# Editing a minibinder against an Asp23/Gls24 family protein

The surface covered by this binder was a largely hydrophobic patch of helices, with an isoleucine-bearing loop beside it and polar side chains around its rim. It belonged to the target, an Asp23/Gls24 family envelope stress response protein from Peptostreptococcaceae. All structures and binding effects described here were computed, not measured.

Target sequence: MENNNCGQIKISNEVVSTIAWIAALEVEGVESSQSIADKLLKNNGVKIQLEEEVVTVDIMVVVKFGFAIPDVAFKVQENVKNAVETMTGLDVSQVNIHVQGVSFKKDKEEAKKN

Starting minibinder, 81 residues: SSRKEFLIKRFRRLKKKLLEKEYGGEEKKRIEEAFEKLERALEESPEKLIEVIEEVSKEFEDEEIRKMFRVFKEFLLAILQ

In silico complex, binder last:
């Protein structure tokens, strides 16, 4: 059983986790402030299982107030799967989203409007 | 080399993904030109490739396109380190 797709290039869990994390933070409704992102990443916020070129991703996110959590989670799943498969060529079988909380920065803007 | 061939396949996959969304003629042309620049930079050096991807990502105002180039740059940095 040989793998000739990229010759001697091996894609590490760290590379996959970097791509997955960046893709998750770019989804609208995901809190991407440096302080929150750093805290999640330090608390093992991205976990990759890579087996026979099949990837399972677990990602912790915080959702911004005013966004529907299920909609944001679905978009994160879609964007992470798309990014990882596009960049690495690996098959992403699961993206599990763990919502850790809700950020309330939008409260100030909504109160001002009304 | 095998790294070069791997990167060319990734460029073409990314371009294909970007072009799945229907853009106006000007934006589509910019996408095509960006990848021509990237493939030429790949023929020069990895350092040139990183310089060019930073340049092309800034040429787009479409946020989705800029996000994809940012993610791709980070991918390149990770595998070239």
């Amino acid at each position: 059983m040989e793998n000739n797709n990229c010759g001697q290039i091996k894609i590490s869990n760290e590379v996959v986790s970097t791509i997955a994390w960046i893709a998750a933070l770019e989804v609208e409704g995901v809190e991407s402030s440096q302080s929150i992102a750093d805290k999640l990443l330090k608390n093992n916020g991205v976990k990759i299982q890579l087996e026979e070129e099949v990837v399972t991703v677990d990602i912790m996110v915080v959702v911004k107030f005013g966004f529907a959590i299920p909609d944001v989670a679905f978009k994160v799943q879609e964007n992470v799967k798309n990014a990882v498969e596009t960049m690495t060529g690996l098959d992403v079988s699961q993206v599990n989203i763990h919502v850790q909380g809700v950020s309330f920065k939008k409260d100030k803007e909504e109160a001002k409007k009304n | 080399s095998s790294r070069k061939e791997f990167l060319i396949k990734r460029f073409r996959r990314l371009k294909k993904k970007l072009l799945e969304k229907e853009y106006g003629g000007e934006e589509k042309k910019r996408i095509e030109e960006a990848f021509e620049k990237l493939e030429r930079a790949l023929e020069e050096s990895p350092e040139k490739l990183i310089e060019v991807i930073e340049e092309v990502s800034k040429e787009f105002e479409d946020e989705e396109i800029r996000k994809m180039f940012r993610v791709f740059k980070e991918f390149l940095l990770a595998i070239l380190q």

The binder's first helix reached from target Ile9 and Ile11 to Asn82 and Thr86. Its fourth helix lay across target Val15, Ile19, Ile22 and Met87, with a salt bridge to Glu26. Each mutant was made from, and compared with, the working design, meaning the best sequence so far.

## Lys17Glu

Predicted affinity after Lys17Glu stood below that of the working design. The lysine, in the first helix, had hydrogen-bonded to target Asn82 and rested against Thr86. The mutant could not be placed reliably, but glutamate is shorter and cannot donate a hydrogen bond as lysine does, which may explain the loss.

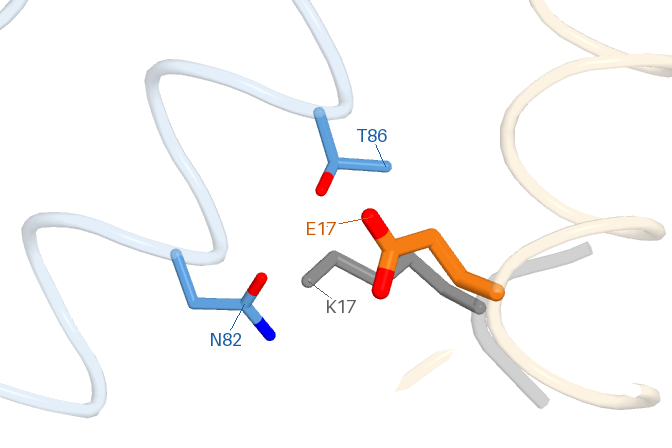
Lys17Glu near target Asn82 and Thr86, with the old side chain gray, the new one orange and target residues blue. Throughout, dashed lines are the polar contacts of just the one model drawn; the text follows the consensus of the predictions, so the two can differ.

## Glu5Ala, Glu74Ala and Ile79Phe

Owing to Glu5Ala, Glu74Ala and Ile79Phe, the modelled complex strengthened greatly. In the fourth helix, Ile79 had touched target Val15, whereas phenylalanine reached Ile9 and Ile11 in the target's loop. Binder position 74 still met target Ile22, now without a charge, and position 5 made no lasting contact either way. Better hydrophobic coverage was a plausible cause, though no edit was isolated. All three were carried forward.

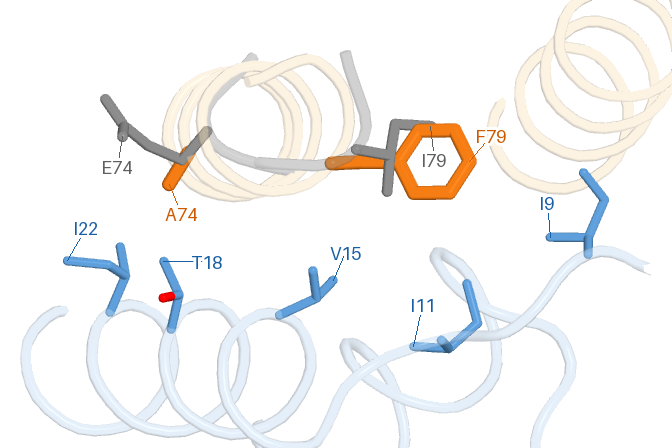
Ile79Phe and Glu74Ala with target Ile9, Ile11, Val15, Thr18 and Ile22.

## Arg3Glu, Phe72Tyr and Phe75Leu

Arg3Glu, Phe72Tyr and Phe75Leu marked a large predicted regression from the working design. Binder Arg3 had grazed target Ile9, while both phenylalanines had leaned on target Met87, with Phe75 also covering Val15 and Ile19. No dependable binding geometry emerged. An added hydroxyl and a lost ring may both have disturbed this nonpolar region.

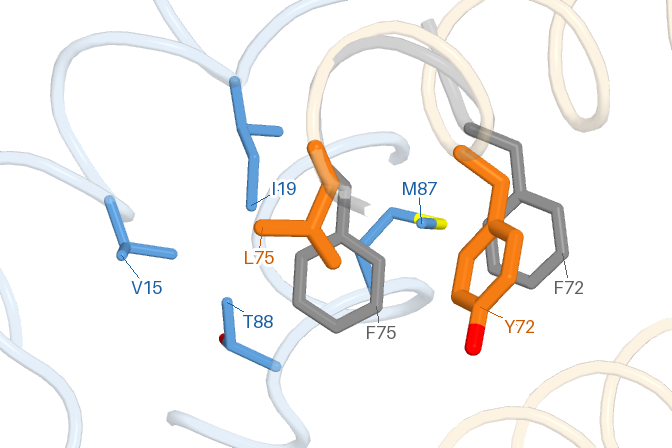
Phe75Leu and Phe72Tyr with target Val15, Ile19, Met87 and Thr88.

## Phe75Ile

Predicted affinity for the Phe75Ile mutant went down sharply. The ring had spanned target Val15, Ile19 and Met87, and without it the binder's placement became uncertain. Since isoleucine is also hydrophobic, the position probably depended on phenylalanine's reach and flat shape.

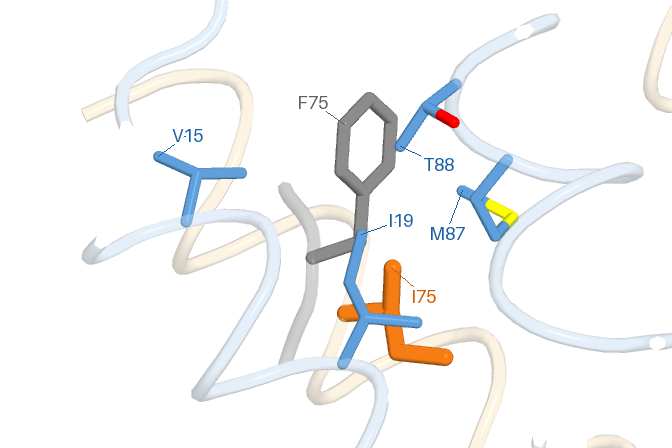
Phe75Ile with target Val15, Ile19, Met87 and Thr88.

## Arg13Glu, Leu14Asp and Phe72Val

After Arg13Glu, Leu14Asp and Phe72Val, computed affinity stood far below that of the working design. Binder Leu14 had sat against target Thr86, which Arg13 brushed, and binder Phe72 had met target Met87. There was no trustworthy model of the new contacts. Burying an aspartate or shrinking the aromatic side chain could each have been costly.

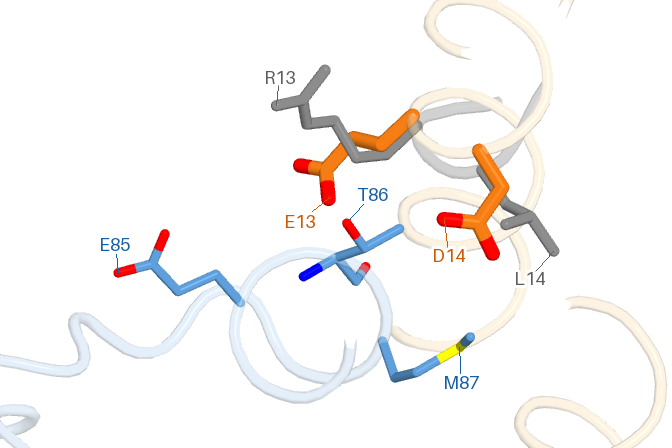
Leu14Asp and Arg13Glu, laid onto the earlier design's pose, with target Glu85, Thr86 and Met87.

## Val71Ile

With Val71Ile, the predicted complex strengthened. In the working design, this fourth-helix valine had touched target Met87. Isoleucine kept that contact and added target Ala23 and Ala83, suggesting that its extra carbon filled space above these small residues. Elsewhere, binder Phe75 gained target Thr88, while binder Met68 eased away from Met87. The edit was kept.

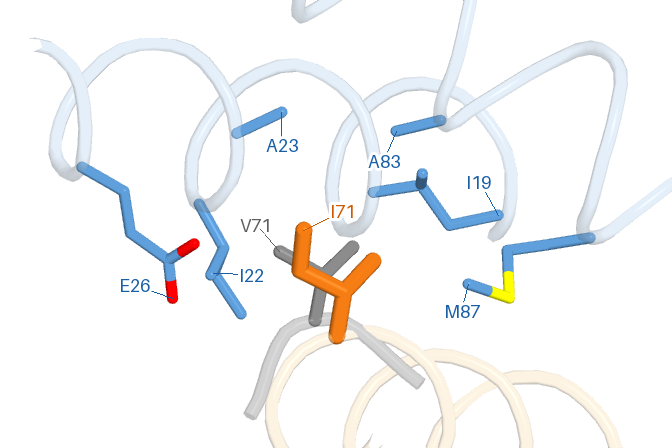
Val71Ile among target Ile19, Ile22, Ala23, Glu26, Ala83 and Met87.

## Phe72Tyr, Ala74Glu and Phe79Leu

For Phe72Tyr, Ala74Glu and Phe79Leu, the prediction was a steep regression. Binder Phe72 had contacted target Met87, Ala74 had skimmed target Thr18 and Ile22, and Phe79 had covered the target's loop isoleucines. The mutant found no convincing orientation. It reversed part of the earlier gain in chemical terms, restoring a charge and removing a ring, but the tyrosine could also have been responsible.

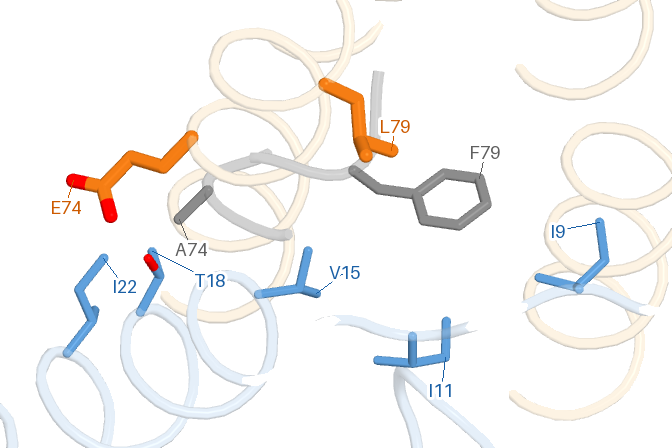
Phe79Leu and Ala74Glu, laid onto the earlier design's pose, with target Ile9, Ile11, Val15, Thr18 and Ile22.

## Lys17Leu, Lys67His and Ala78Met

Predicted affinity for the Lys17Leu, Lys67His and Ala78Met mutant fell a long way. Binder Leu17 lacked the hydrogen bond to target Asn82, although His67 formed new ones to target Glu26 and Asn79. Methionine met target Val15 and Thr18 just as alanine had, while binder Phe75 lost Thr88. Its bulk may have shifted the helix, but the edits could not be separated. New hydrogen bonds did not guarantee a better design.

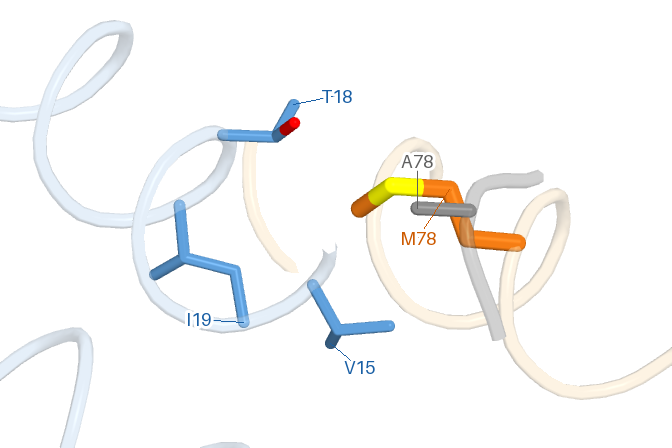
Ala78Met with target Val15, Thr18 and Ile19.

## Phe6Ile

Expected affinity after Phe6Ile stood far below that of the working design. This first-helix ring had bridged target Ile9, Ile11 and Thr88, whereas isoleucine only brushed Ile9 and Lys10. Binder Arg10 moved its hydrogen bond from the backbone of target Thr86 to that of Thr88, and binder Phe75 lost Thr88. The smaller side chain was apparently too short to span the gap.

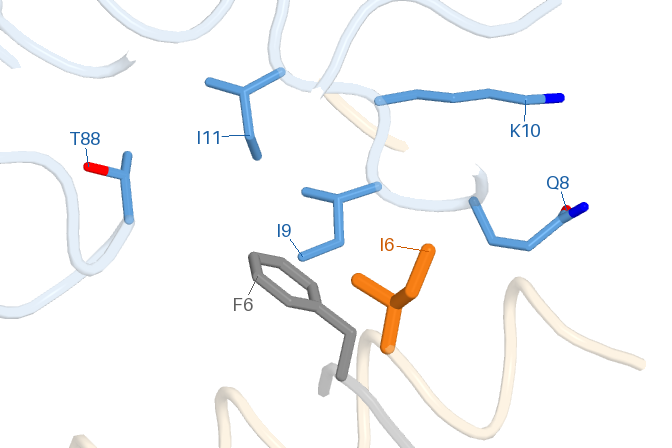
Phe6Ile with target Gln8, Ile9, Lys10, Ile11 and Thr88.

## Ala78Tyr

Owing to Ala78Tyr, the modelled complex weakened greatly. Alanine had fitted against target Val15 and Thr18. Tyrosine kept Thr18 and hydrogen-bonded to target Glu14 but left Val15, and binder Phe6 and Phe75 both lost target Thr88. Together with the methionine mutant, this suggested that a large residue here kept the binder from seating closely.

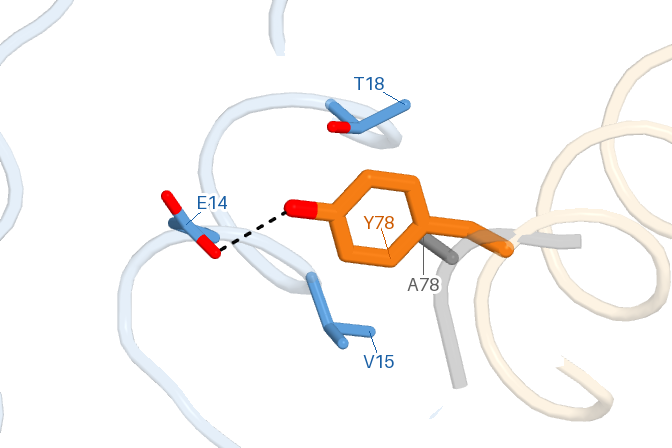
Ala78Tyr with target Glu14, Val15 and Thr18.

## Lys17Leu, Ile71Asp and Phe72Lys

Lys17Leu, Ile71Asp and Phe72Lys registered as a major regression in predicted binding. Binder Lys17 had bonded to target Asn82, and Ile71 and Phe72 had both pressed on target Met87. No reliable complex was obtained. Charges are expensive to strip of water, so placing them against that methionine was probably harmful.

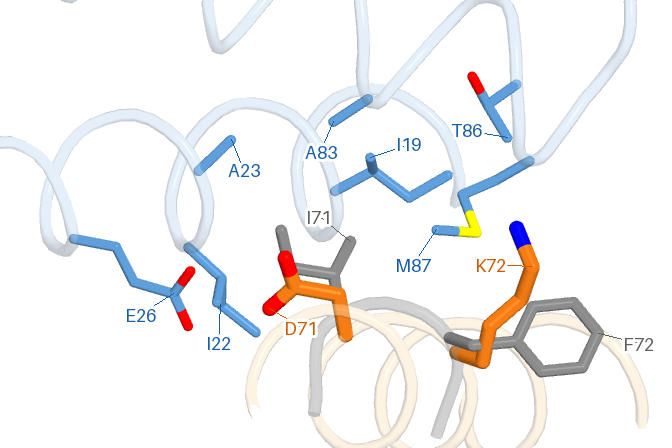
Ile71Asp and Phe72Lys, laid onto the earlier design's pose, with target residues including Ala23, Ala83 and Met87.

## Arg13Ala, Lys67Leu and Phe75Trp

Predicted affinity for the Arg13Ala, Lys67Leu and Phe75Trp mutant dropped steeply. Binder Arg13 had rested on target Thr86, Lys67 on target Glu26, and Phe75 in the hydrophobic centre. The new arrangement was unresolved. Tryptophan may have been too large, and losing a positive charge beside Glu26 may have added to the cost.

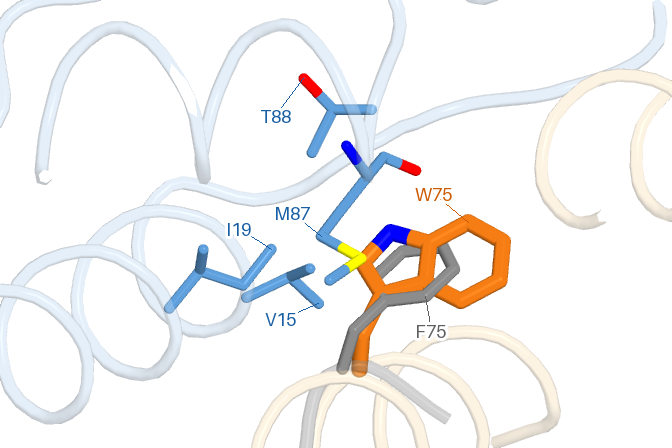
Phe75Trp with target Val15, Ile19, Met87 and Thr88.

## Phe6Gln

Computed affinity after Phe6Gln lay far below that of the working design. Glutamine touched target Ile9 and hydrogen-bonded to its backbone, but gave up Ile11 and Thr88. Binder Arg10 and Phe75 lost contacts too, despite gains at binder positions 13, 68 and 74. As with isoleucine, the likely problem was the missing aromatic bridge.

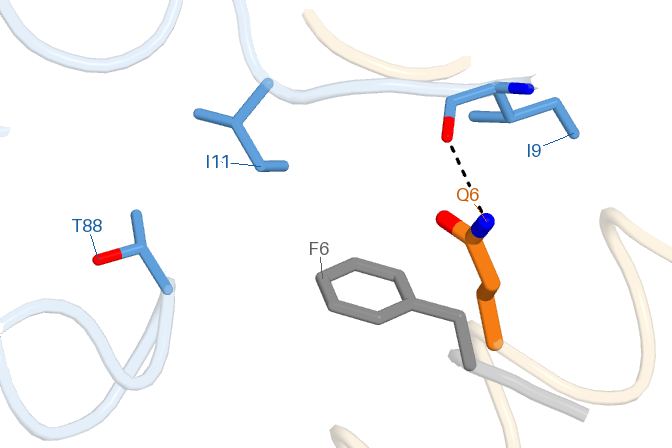
Phe6Gln with target Ile9, Ile11 and Thr88.

## Gln81Arg

With Gln81Arg, the predicted complex stayed about as strong as before. The binder's terminal glutamine had only grazed target Glu14, and arginine made no persistent contact. A nearby opposite charge did not produce a salt bridge, perhaps because the chain end was mobile. The edit was not kept.

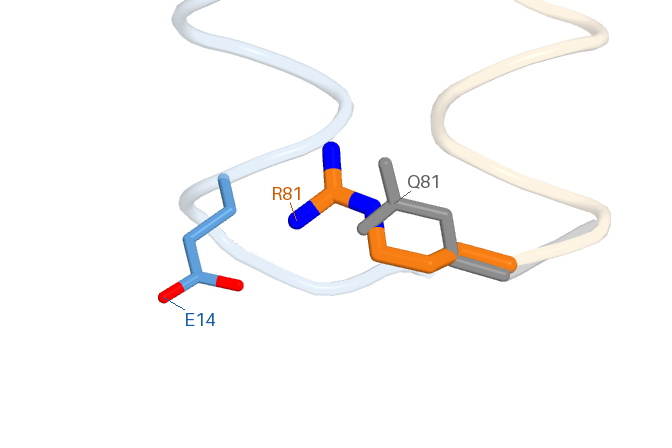
Gln81Arg with target Glu14.

## Arg13Val, Lys37Arg and Met68Gln

Arg13Val, Lys37Arg and Met68Gln marked a predicted improvement on the working design. Valine kept arginine's contact with target Thr86, binder position 68 remained marginal, and position 37 in the second helix had no stable target contact. These contacts explained little. Nearby, however, binder Arg10 gained a hydrogen bond to the backbone of target Glu85, and binder Lys17 gained one to Thr86, so the first helix may have settled better. All three edits were carried forward.

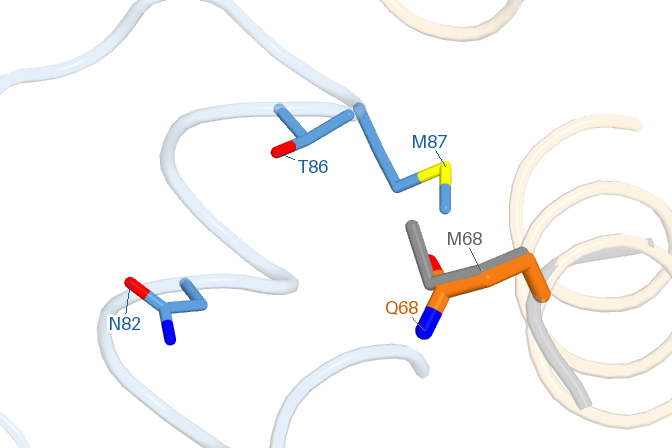
Met68Gln with target Asn82, Thr86 and Met87.

## Ser2Ala, Lys29Arg and Gln81Asn

Predicted affinity for the Ser2Ala, Lys29Arg and Gln81Asn mutant stayed about the same. Serine had brushed target Ile9, and alanine brushed both Gln8 and Ile9. Binder positions 29 and 81 held no steady contact before or after. These peripheral edits were left behind.

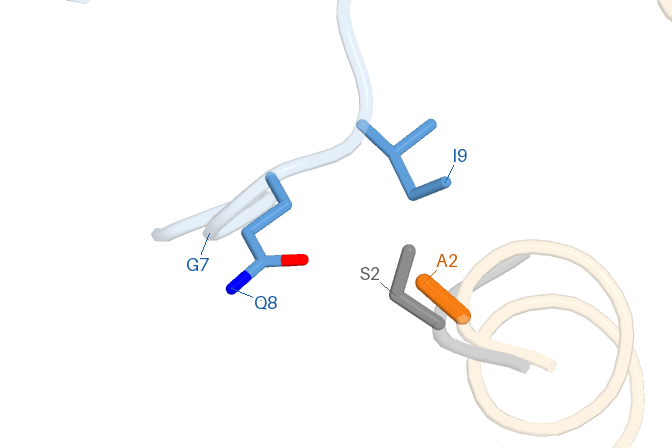
Ser2Ala with target Gly7, Gln8 and Ile9.

## What this target wants from a binder

The best design carried Glu5Ala, Arg13Val, Lys37Arg, Met68Gln, Val71Ile, Glu74Ala and Ile79Phe. Its predicted binding was far better than that of the start, and its interface was modelled with confidence.

Final sequence: SSRKAFLIKRFRVLKKKLLEKEYGGEEKKRIEEAFERLERALEESPEKLIEVIEEVSKEFEDEEIRKQFRIFKAFLLAFLQ

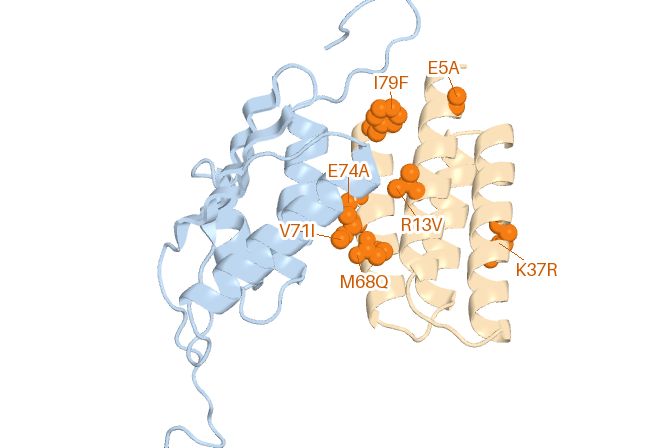
The whole final complex, with the target pale blue, the binder pale orange and side chains that differ from the start as orange spheres.

The predictions favored a closely fitted hydrophobic core. Single edits supported phenylalanine at binder position 6, bridging target Ile9, Ile11 and Thr88, and at 75, over target Val15, Ile19, Met87 and Thr88. They also supported isoleucine at 71, reaching target Ala23 and Ala83, and a small alanine at 78. Binder Leu14, Phe72 and Phe79 extended the core, though they were only changed alongside other residues.

At the rim, the favored design used long, positive side chains. Binder Arg10 bonded to the target backbone from Glu85 to Met87, Lys17 bonded to target Thr86, and Lys67 and Arg70 met target Glu26.

The predictions disfavored replacing the interface phenylalanines, adding bulk at binder position 78, placing glutamate at 17, and combinations that put charges into the core. They gave little reason to trade close hydrophobic packing for a new hydrogen bond.